User: The target is an NTP pyrophosphohydrolase MazG-like domain-containing protein from Actinomycetes: MKPLPPGPLTLAQIQEYVSKMELERGFADSTTVDQALKLAEETGEVCKAVRKSASLSMDPNSRVGELGAELADVLIYVASIANREDIDLGQALRDKELVNEQRTWH

The starting nanobody is: QVQLQESGGGLVQPGGSLRLSCAASGSTSGIYYMGWYRQVPGKERELVATITNLGATLFADSARGRFTISRGNAKNTVYLQMNNLKPEDTAVYYCWSVKLSVGREETWGQGTQVTVSS

Predicted structure:
């Protein structure tokens, strides 16, 4: 399996990588529903990591990079869902932001 | 419902080549991956190759380096190019597709015979 290239990554490259990773590591049989449940769980891990980061001065063994790892897992689950549903994440974001620009935020 | 139609099987001498085709029709939206299994009588089906809708591929060890898998432009057709065929490649080859949305939905073709014999 080829590693991710160095430097900036596009969303398409991330989706392609996740598709290959899941095939090679045996994760390709989980459904969109299964991945959505894992994504929900992973947001909890992000919350825990944020709390630890906020407490860093009180815990010298805490690692600042822990949040980065949890965010990477979120990104993987998002791509995993998109791949199963044949969604281009970049296009989905563009479309959504056009709608968001028209909304009134209170 | 997805329907799968295989073609391209036949008799070939050792060292020869065959190209199998599989066309998906019906409700093909949401097919995440397609591929090929093969079955020798009296044995379980075994994976030969898989390709995802993003073009990622996986091969069984017995096929690696000799076989390639690809999708057609419309993504509803998958091809298995089999080179340097050996007698142990003799089997019924089944096309297979999977959707993974709400549940896992598998569809299997009827199979096409490949025979490698002198």
């Amino acid at each position: 399996m080829k590693p991710l290239p160095p430097g900036p990554l596009t969303l398409a490259q991330i989706q392609e990588y996740v598709s290959k990773m899941e095939l090679e590591r045996g994760f390709a049989d989980s459904t969109t529903v299964d991945q959505a449940l894992k994504l929900a769980e992973e947001t909890g891990e992000v919350c825990k990591a944020v709390r630890k980061s906020a407490s860093l001065s009180m815990d010298p063994n805490s690692r600042v990079g822990e949040l980065g790892a949890e965010l990477a897992d979120v990104l993987i689950y998002v791509a995993s869902i998109a791949n199963r549903e044949d969604i281009d994440l970049g296009q989905a974001l563009r479309d959504k932001e056009l709608v968001n620009e028209q909304r009134t935020w209170h | 419902q997805v329907q799968l139609q295989e073609s391209g099987g036949g008799l070939v001498q050792p060292g020869g080549s065959l190209r199998l085709s599989c066309a998906a029709s019906g409700s093909t939206s949401g097919i995440y991956y397609m591929g090929w299994y093969r079955q020798v009588p009296g044995k379980e089906r075994e994976l030969v190759a898989t390709i995802t809708n993003l073009g990622a591929t996986l091969f069984a060890d017995s096929a690696r380096g000799r076989f390639t898998i690809s999708r057609g432009n419309a993504k509803n057709t998958v091809y298995l190019q089999m080179n340097n065929l050996k007698p142990e490649d003799t089997a019924v080859y089944y096309c297979w597709s999977v959707k993974l949305s709400v549940g896992r939905e598998e569809t299997w073709g009827q199979g096409t015979q490949v025979t490698v014999s002198s």

What is the site like?

Expert: It spans two helical stretches of the target, Gln15 to Glu24 and Asn83 to Glu85, plus Asp86 and a loop running from Phe27 to Thr32. Numbering is sequential along each chain, not by an antibody scheme. Every structure and binding effect here is computed rather than measured.

User: What does Leu100Gly do in the binder's CDR3?

Expert: It is predicted to bind worse than the start. Leucine rests against target Asp29 and Arg84 and hydrogen-bonds through its backbone to Thr32. Glycine loses these contacts, probably because it lacks a side chain and loosens the loop.

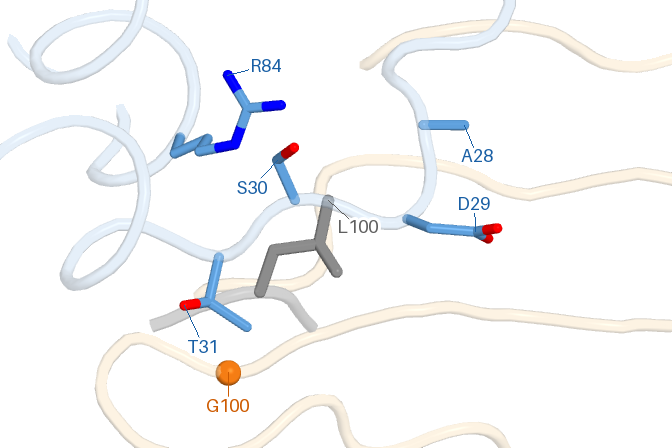
Leu100Gly, with the old residue gray, the new orange, and target Ala28, Asp29, Ser30, Thr31 and Arg84 blue. Throughout, dashed lines are the polar contacts of just the one model drawn; the text follows the consensus of the predictions, so the two can differ.

User: And Tyr33Phe, in CDR1?

Expert: Predicted binding is about the same, so the start remains the running best. The ring still meets target Ala28, and the lost hydrogen bond to Asp29 appears dispensable.

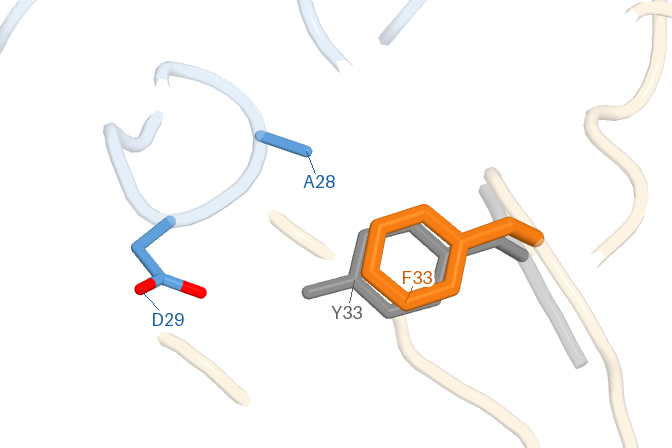
Tyr33Phe beside target Ala28 and Asp29.

User: What about Tyr33Phe with Leu54Gln, in CDR2?

Expert: This candidate is predicted to bind better and becomes the running best. Gln54 keeps leucine's contacts with target Gln15, Ser19 and Asn83, reaches Glu16 and hydrogen-bonds to Asn83, while Phe33 shifts to target Leu23. Since Tyr33Phe alone is neutral, the gain likely comes from an amide suiting this polar patch.

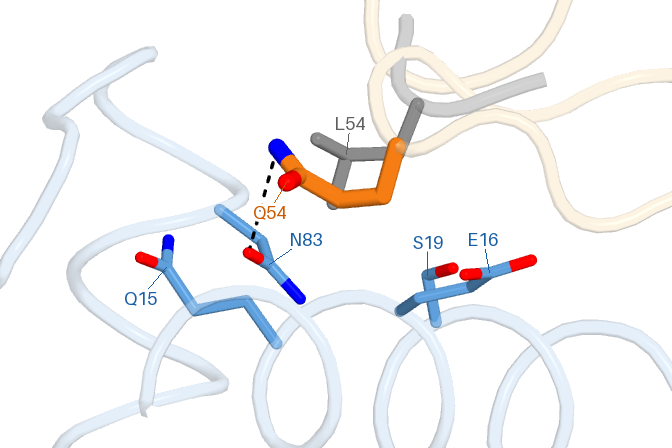
Leu54Gln among target Gln15, Glu16, Ser19 and Asn83.

User: From there, Phe33Met with Leu58Arg?

Expert: The pair is expected to reduce affinity. Both original side chains lie against target Leu23; methionine moves to target Ala28, and arginine only grazes Leu23. Thinner hydrophobic cover may be the cost, though neither change is isolated.

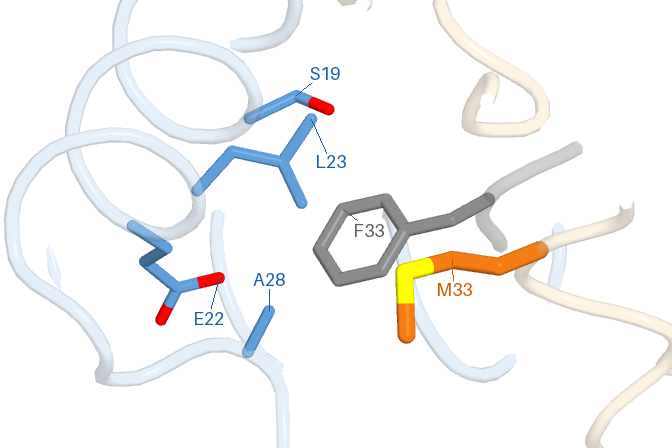
Phe33Met near target Ser19, Glu22, Leu23 and Ala28.

User: How does Tyr32His fare in CDR1?

Expert: It is predicted to bind worse. Tyrosine lies against target Ser19, Glu22, Asn83 and Arg84, hydrogen-bonding to Glu22 and Asn83. Histidine bonds to the Asn83 backbone but seems too short to reach Glu22 on the other helix.

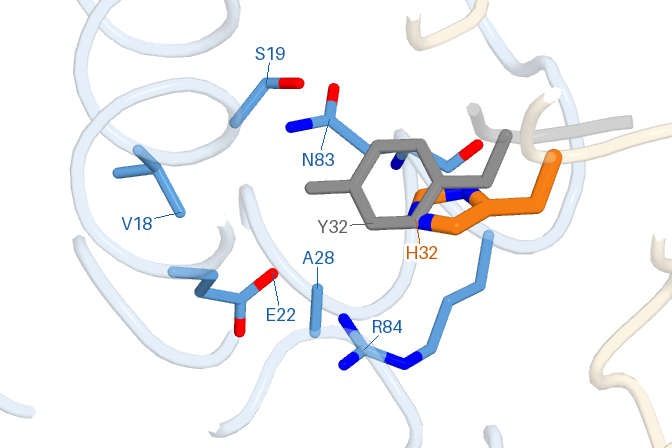
Tyr32His with target Ser19, Glu22, Asn83 and Arg84.

User: And Thr52Phe, in CDR2?

Expert: Reduced affinity is expected. The ring touches target Leu23 and Ala28 but gives up threonine's hydrogen bond to target Ser19. Binder Tyr32 and Phe33 also lose contacts, which suggests crowding.

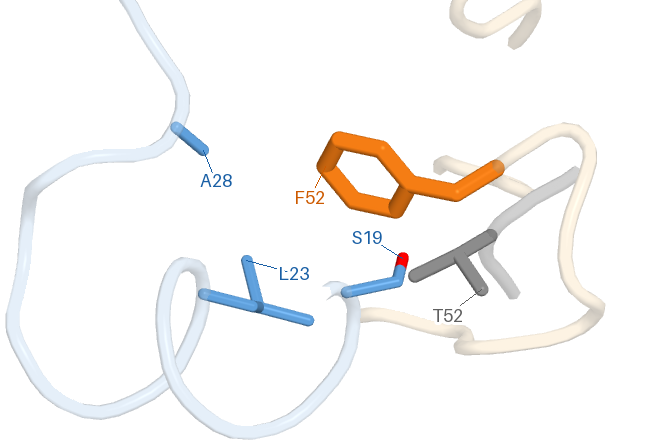
Thr52Phe beside target Ser19, Leu23 and Ala28.

User: What of Tyr32Ser with Gly55Lys?

Expert: This candidate is predicted to bind far worse. Serine replaces tyrosine's network with a hydrogen bond to the backbone of target Arg84. Gly55 skims target Glu16, while lysine finds no lasting partner. Losing the ring plausibly matters, but lysine may contribute.

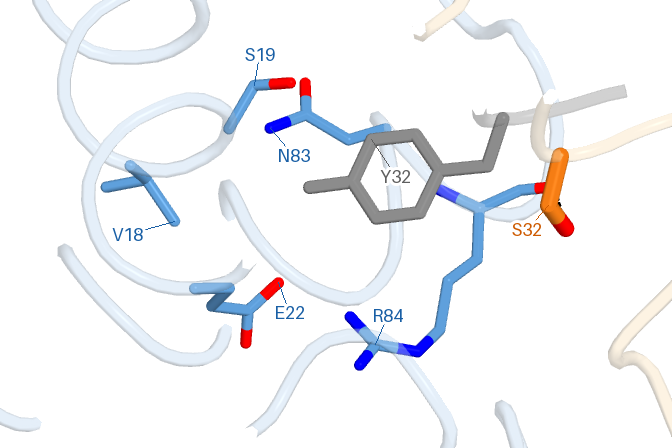
Tyr32Ser with target Ser19, Glu22, Asn83 and Arg84.

User: Thr50Val in CDR2 with Arg104Met in CDR3?

Expert: Expected affinity is essentially unchanged, and neither is kept. Valine touches target Leu23 as threonine does. Methionine loses arginine's salt bridge to target Asp29 and its hydrogen bond to the Ala28 backbone, so either these are dispensable or valine compensates.

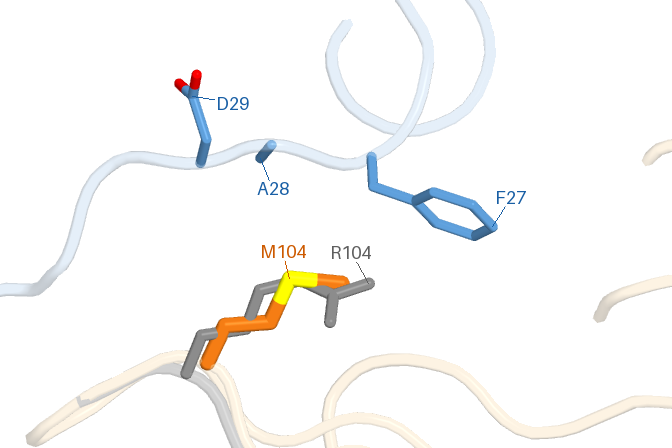
Arg104Met near target Phe27, Ala28 and Asp29.

User: What happens with Leu100Val and Ser101Gly?

Expert: Together they are expected to reduce affinity. Backbone bonds to target Thr32 survive, but leucine's contact with target Ala28 and serine's hydrogen bond to target Glu85 disappear. Backbone pairing apparently supplies only part of this loop's contribution.

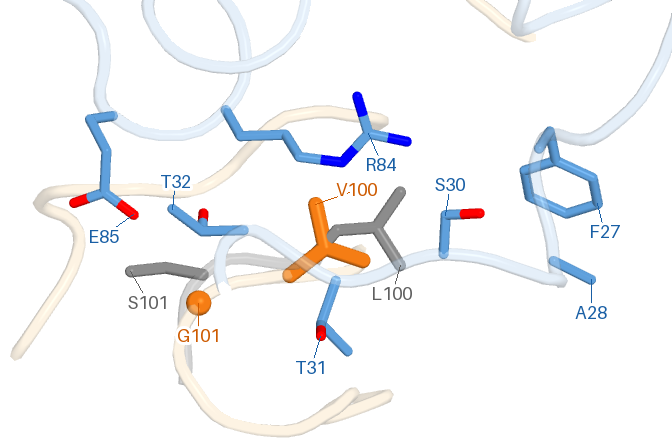
Leu100Val and Ser101Gly with target Ala28, Thr32, Arg84 and Glu85.

User: And Arg104Trp alone?

Expert: It is predicted to bind far worse. No reliable bound arrangement emerges, so contacts cannot explain it. Given that methionine is tolerated alongside Thr50Val, a bulky ring near target Asp29 may matter more than the lost charge.

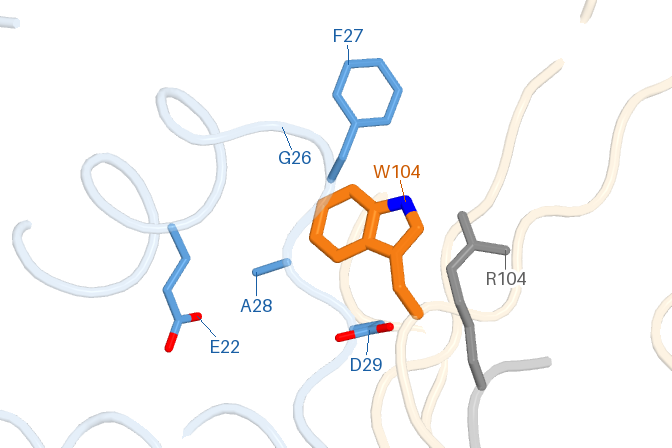
Arg104Trp near target Phe27, Ala28 and Asp29.

User: How about Val98Leu with Lys99Arg, in CDR3?

Expert: The pair is expected to enhance affinity, and both join the running best. Neither original residue touches the target steadily, nor does Arg99, but the longer Leu98 reaches target Ala28. That hydrophobic contact may help, although the changes are not separated.

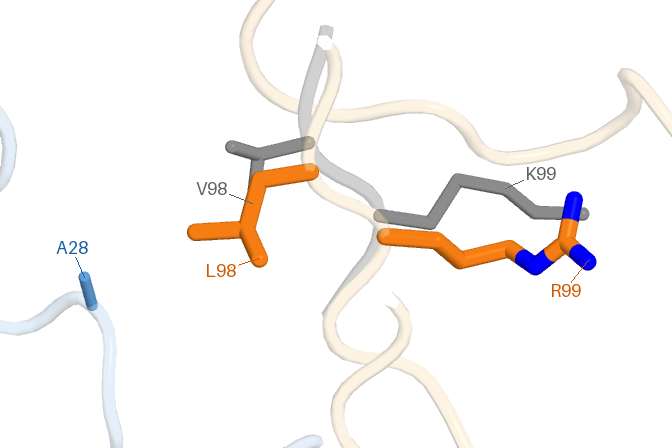
Val98Leu and Lys99Arg with target Ala28.

User: What does Tyr32Phe do?

Expert: This candidate is predicted to bind far worse. The ring still meets target Ser19, Asn83 and Arg84, but the hydrogen bonds to Glu22 and Asn83 vanish. Only a hydroxyl is removed, which strongly suggests that those bonds matter.

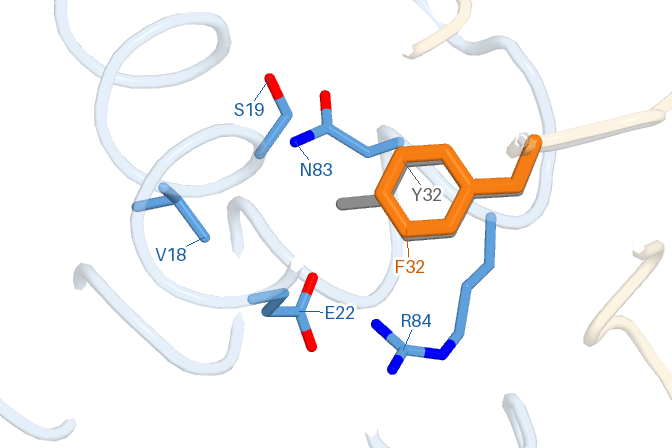
Tyr32Phe with target Ser19, Glu22, Asn83 and Arg84.

User: And Gly30Arg, in CDR1?

Expert: It is predicted to bind better and is carried forward. Glycine merely brushes target Arg84 and Asp86, whereas arginine lies along target Glu85 and forms a salt bridge with it. A long, positive side chain seems to suit this acidic spot.

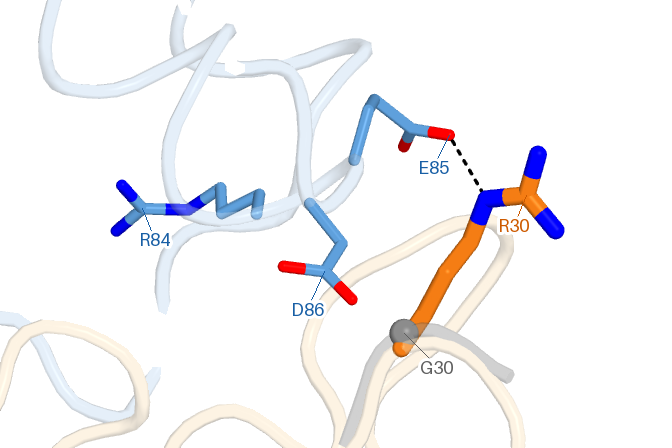
Gly30Arg beside target Arg84, Glu85 and Asp86.

User: Tyr32Asn with Gly103Arg?

Expert: These changes are expected to reduce affinity greatly. Asparagine bonds to the backbone of target Asn83 and Arg84 but loses Ser19 and Glu22. Binder position 103 hardly meets target Thr31 either way, so the broken link between helices is the likelier, though unproven, cause.

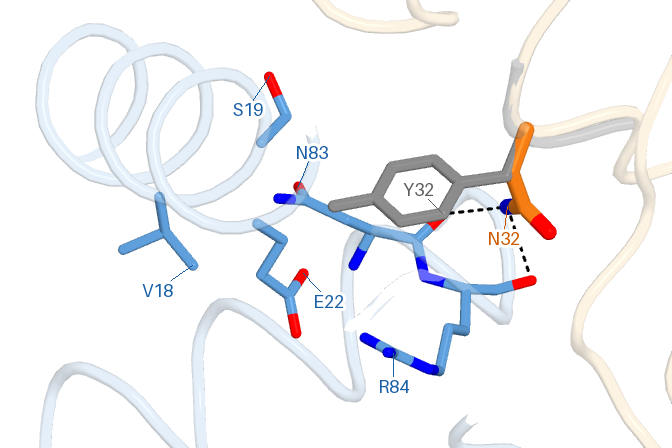
Tyr32Asn with target Ser19, Glu22, Asn83 and Arg84.

User: What about Thr52Ala with Arg104Thr?

Expert: The candidate is predicted to bind worse. Alanine loses the hydrogen bond to target Ser19 and the contact with Leu23, while Thr104 loses arginine's bonds to target Ala28 and Asp29. Either shortening could be responsible.

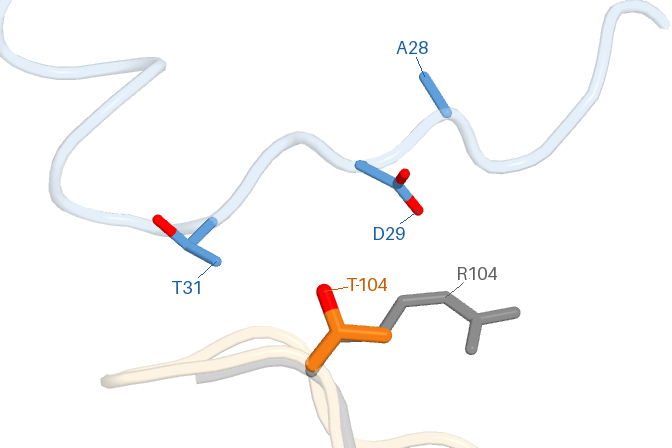
Arg104Thr near target Ala28, Asp29 and Thr31.

User: And Asn53Ser with Gly103Asn?

Expert: Affinity is expected to be reduced. Asn53, in CDR2, hydrogen-bonds to the backbone of target Asn83, which the shorter serine scarcely reaches. Binder position 103 stays marginal beside target Thr31, so the lost bond is a plausible explanation, without being isolated.

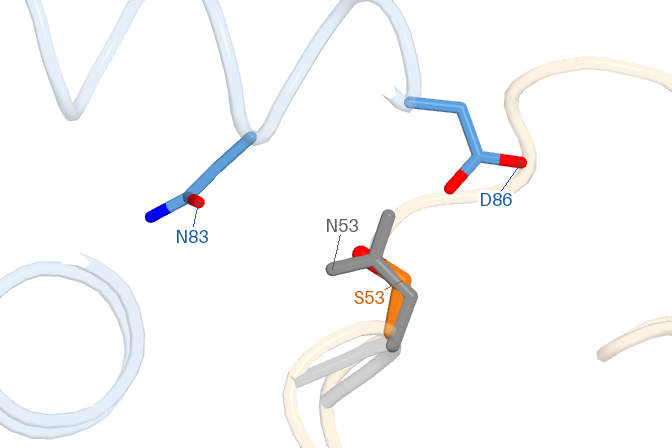
Asn53Ser beside target Asn83 and Asp86.

User: How do Phe33Arg and Arg104Phe fare?

Expert: This candidate is predicted to bind far worse. The changes remove a ring lying against target Glu22 and Leu23 and a charge paired with target Asp29. The binder cannot be placed with confidence, so its new contacts are unknown.

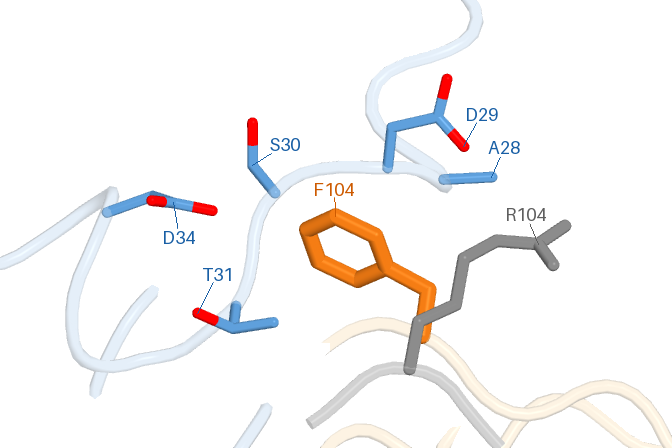
Arg104Phe, overlaid on the earlier design's pose, near target Ala28, Asp29 and Thr31.

User: Phe33Leu with Asn53Lys?

Expert: A large reduction in affinity is expected. Leucine keeps target Leu23 but loses Glu22. Lysine trades the bond to target Asn83 for a salt bridge with Asp86, and binder Tyr32 also loses its bond to Asn83. The new charge pair apparently cannot offset the combined disruption.

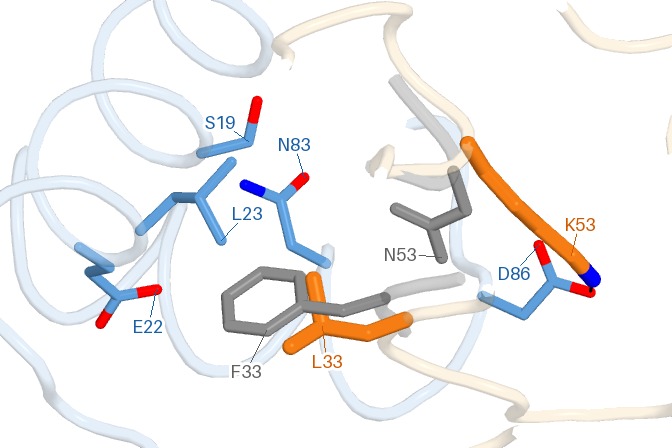
Phe33Leu and Asn53Lys with target Glu22, Leu23, Asn83 and Asp86.

User: And Tyr32Asp with Thr57Arg?

Expert: The candidate is predicted to bind far worse, with no trustworthy pose to explain why. Aspartate might be repelled by target Glu22, tyrosine's partner. Thr57, in CDR2, bonds through its backbone to target Lys20, where arginine could also bring like charges together.

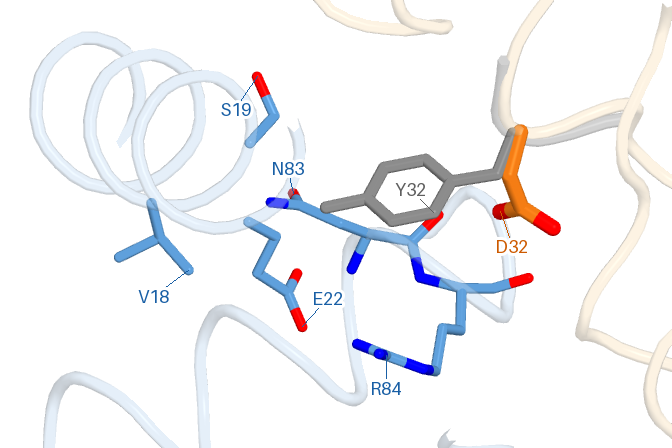
Tyr32Asp, overlaid on the earlier design's pose, with target Ser19, Glu22, Asn83 and Arg84.

User: Which design is best overall?

Expert: The one carrying Gly30Arg, Tyr33Phe, Leu54Gln, Val98Leu and Lys99Arg, which has a confidently modelled interface and is predicted to bind far better than the start: QVQLQESGGGLVQPGGSLRLSCAASGSTSRIYFMGWYRQVPGKERELVATITNQGATLFADSARGRFTISRGNAKNTVYLQMNNLKPEDTAVYYCWSLRLSVGREETWGQGTQVTVSS

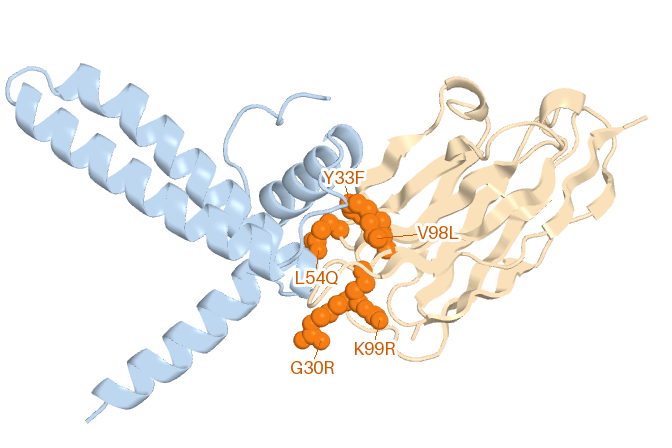
The whole final complex, with the target pale blue, the binder pale orange and side chains that differ from the start as orange spheres.

User: What does this target want from a binder?

Expert: Above all, the predictions favor tyrosine at binder position 32, its hydroxyl linking target Glu22 and Asn83. Nearby they favor hydrogen-bonding side chains: Thr52 for target Ser19, and Asn53 and Gln54 for target Asn83. Arg30 supplies a positive charge for target Glu85.

Hydrophobic side chains are preferred around target Leu23, met by binder Phe33 and Leu58, and target Ala28, met by binder Leu98 and Leu100. The backbone of Leu100 and Ser101 pairs with target Thr32. Binder Arg104 complements target Asp29, though that salt bridge may be optional.

In the binder, the predictions argue against replacing Tyr32, even conservatively, putting bulky rings at 52 or 104, or trimming the side chains of the 100–101 segment.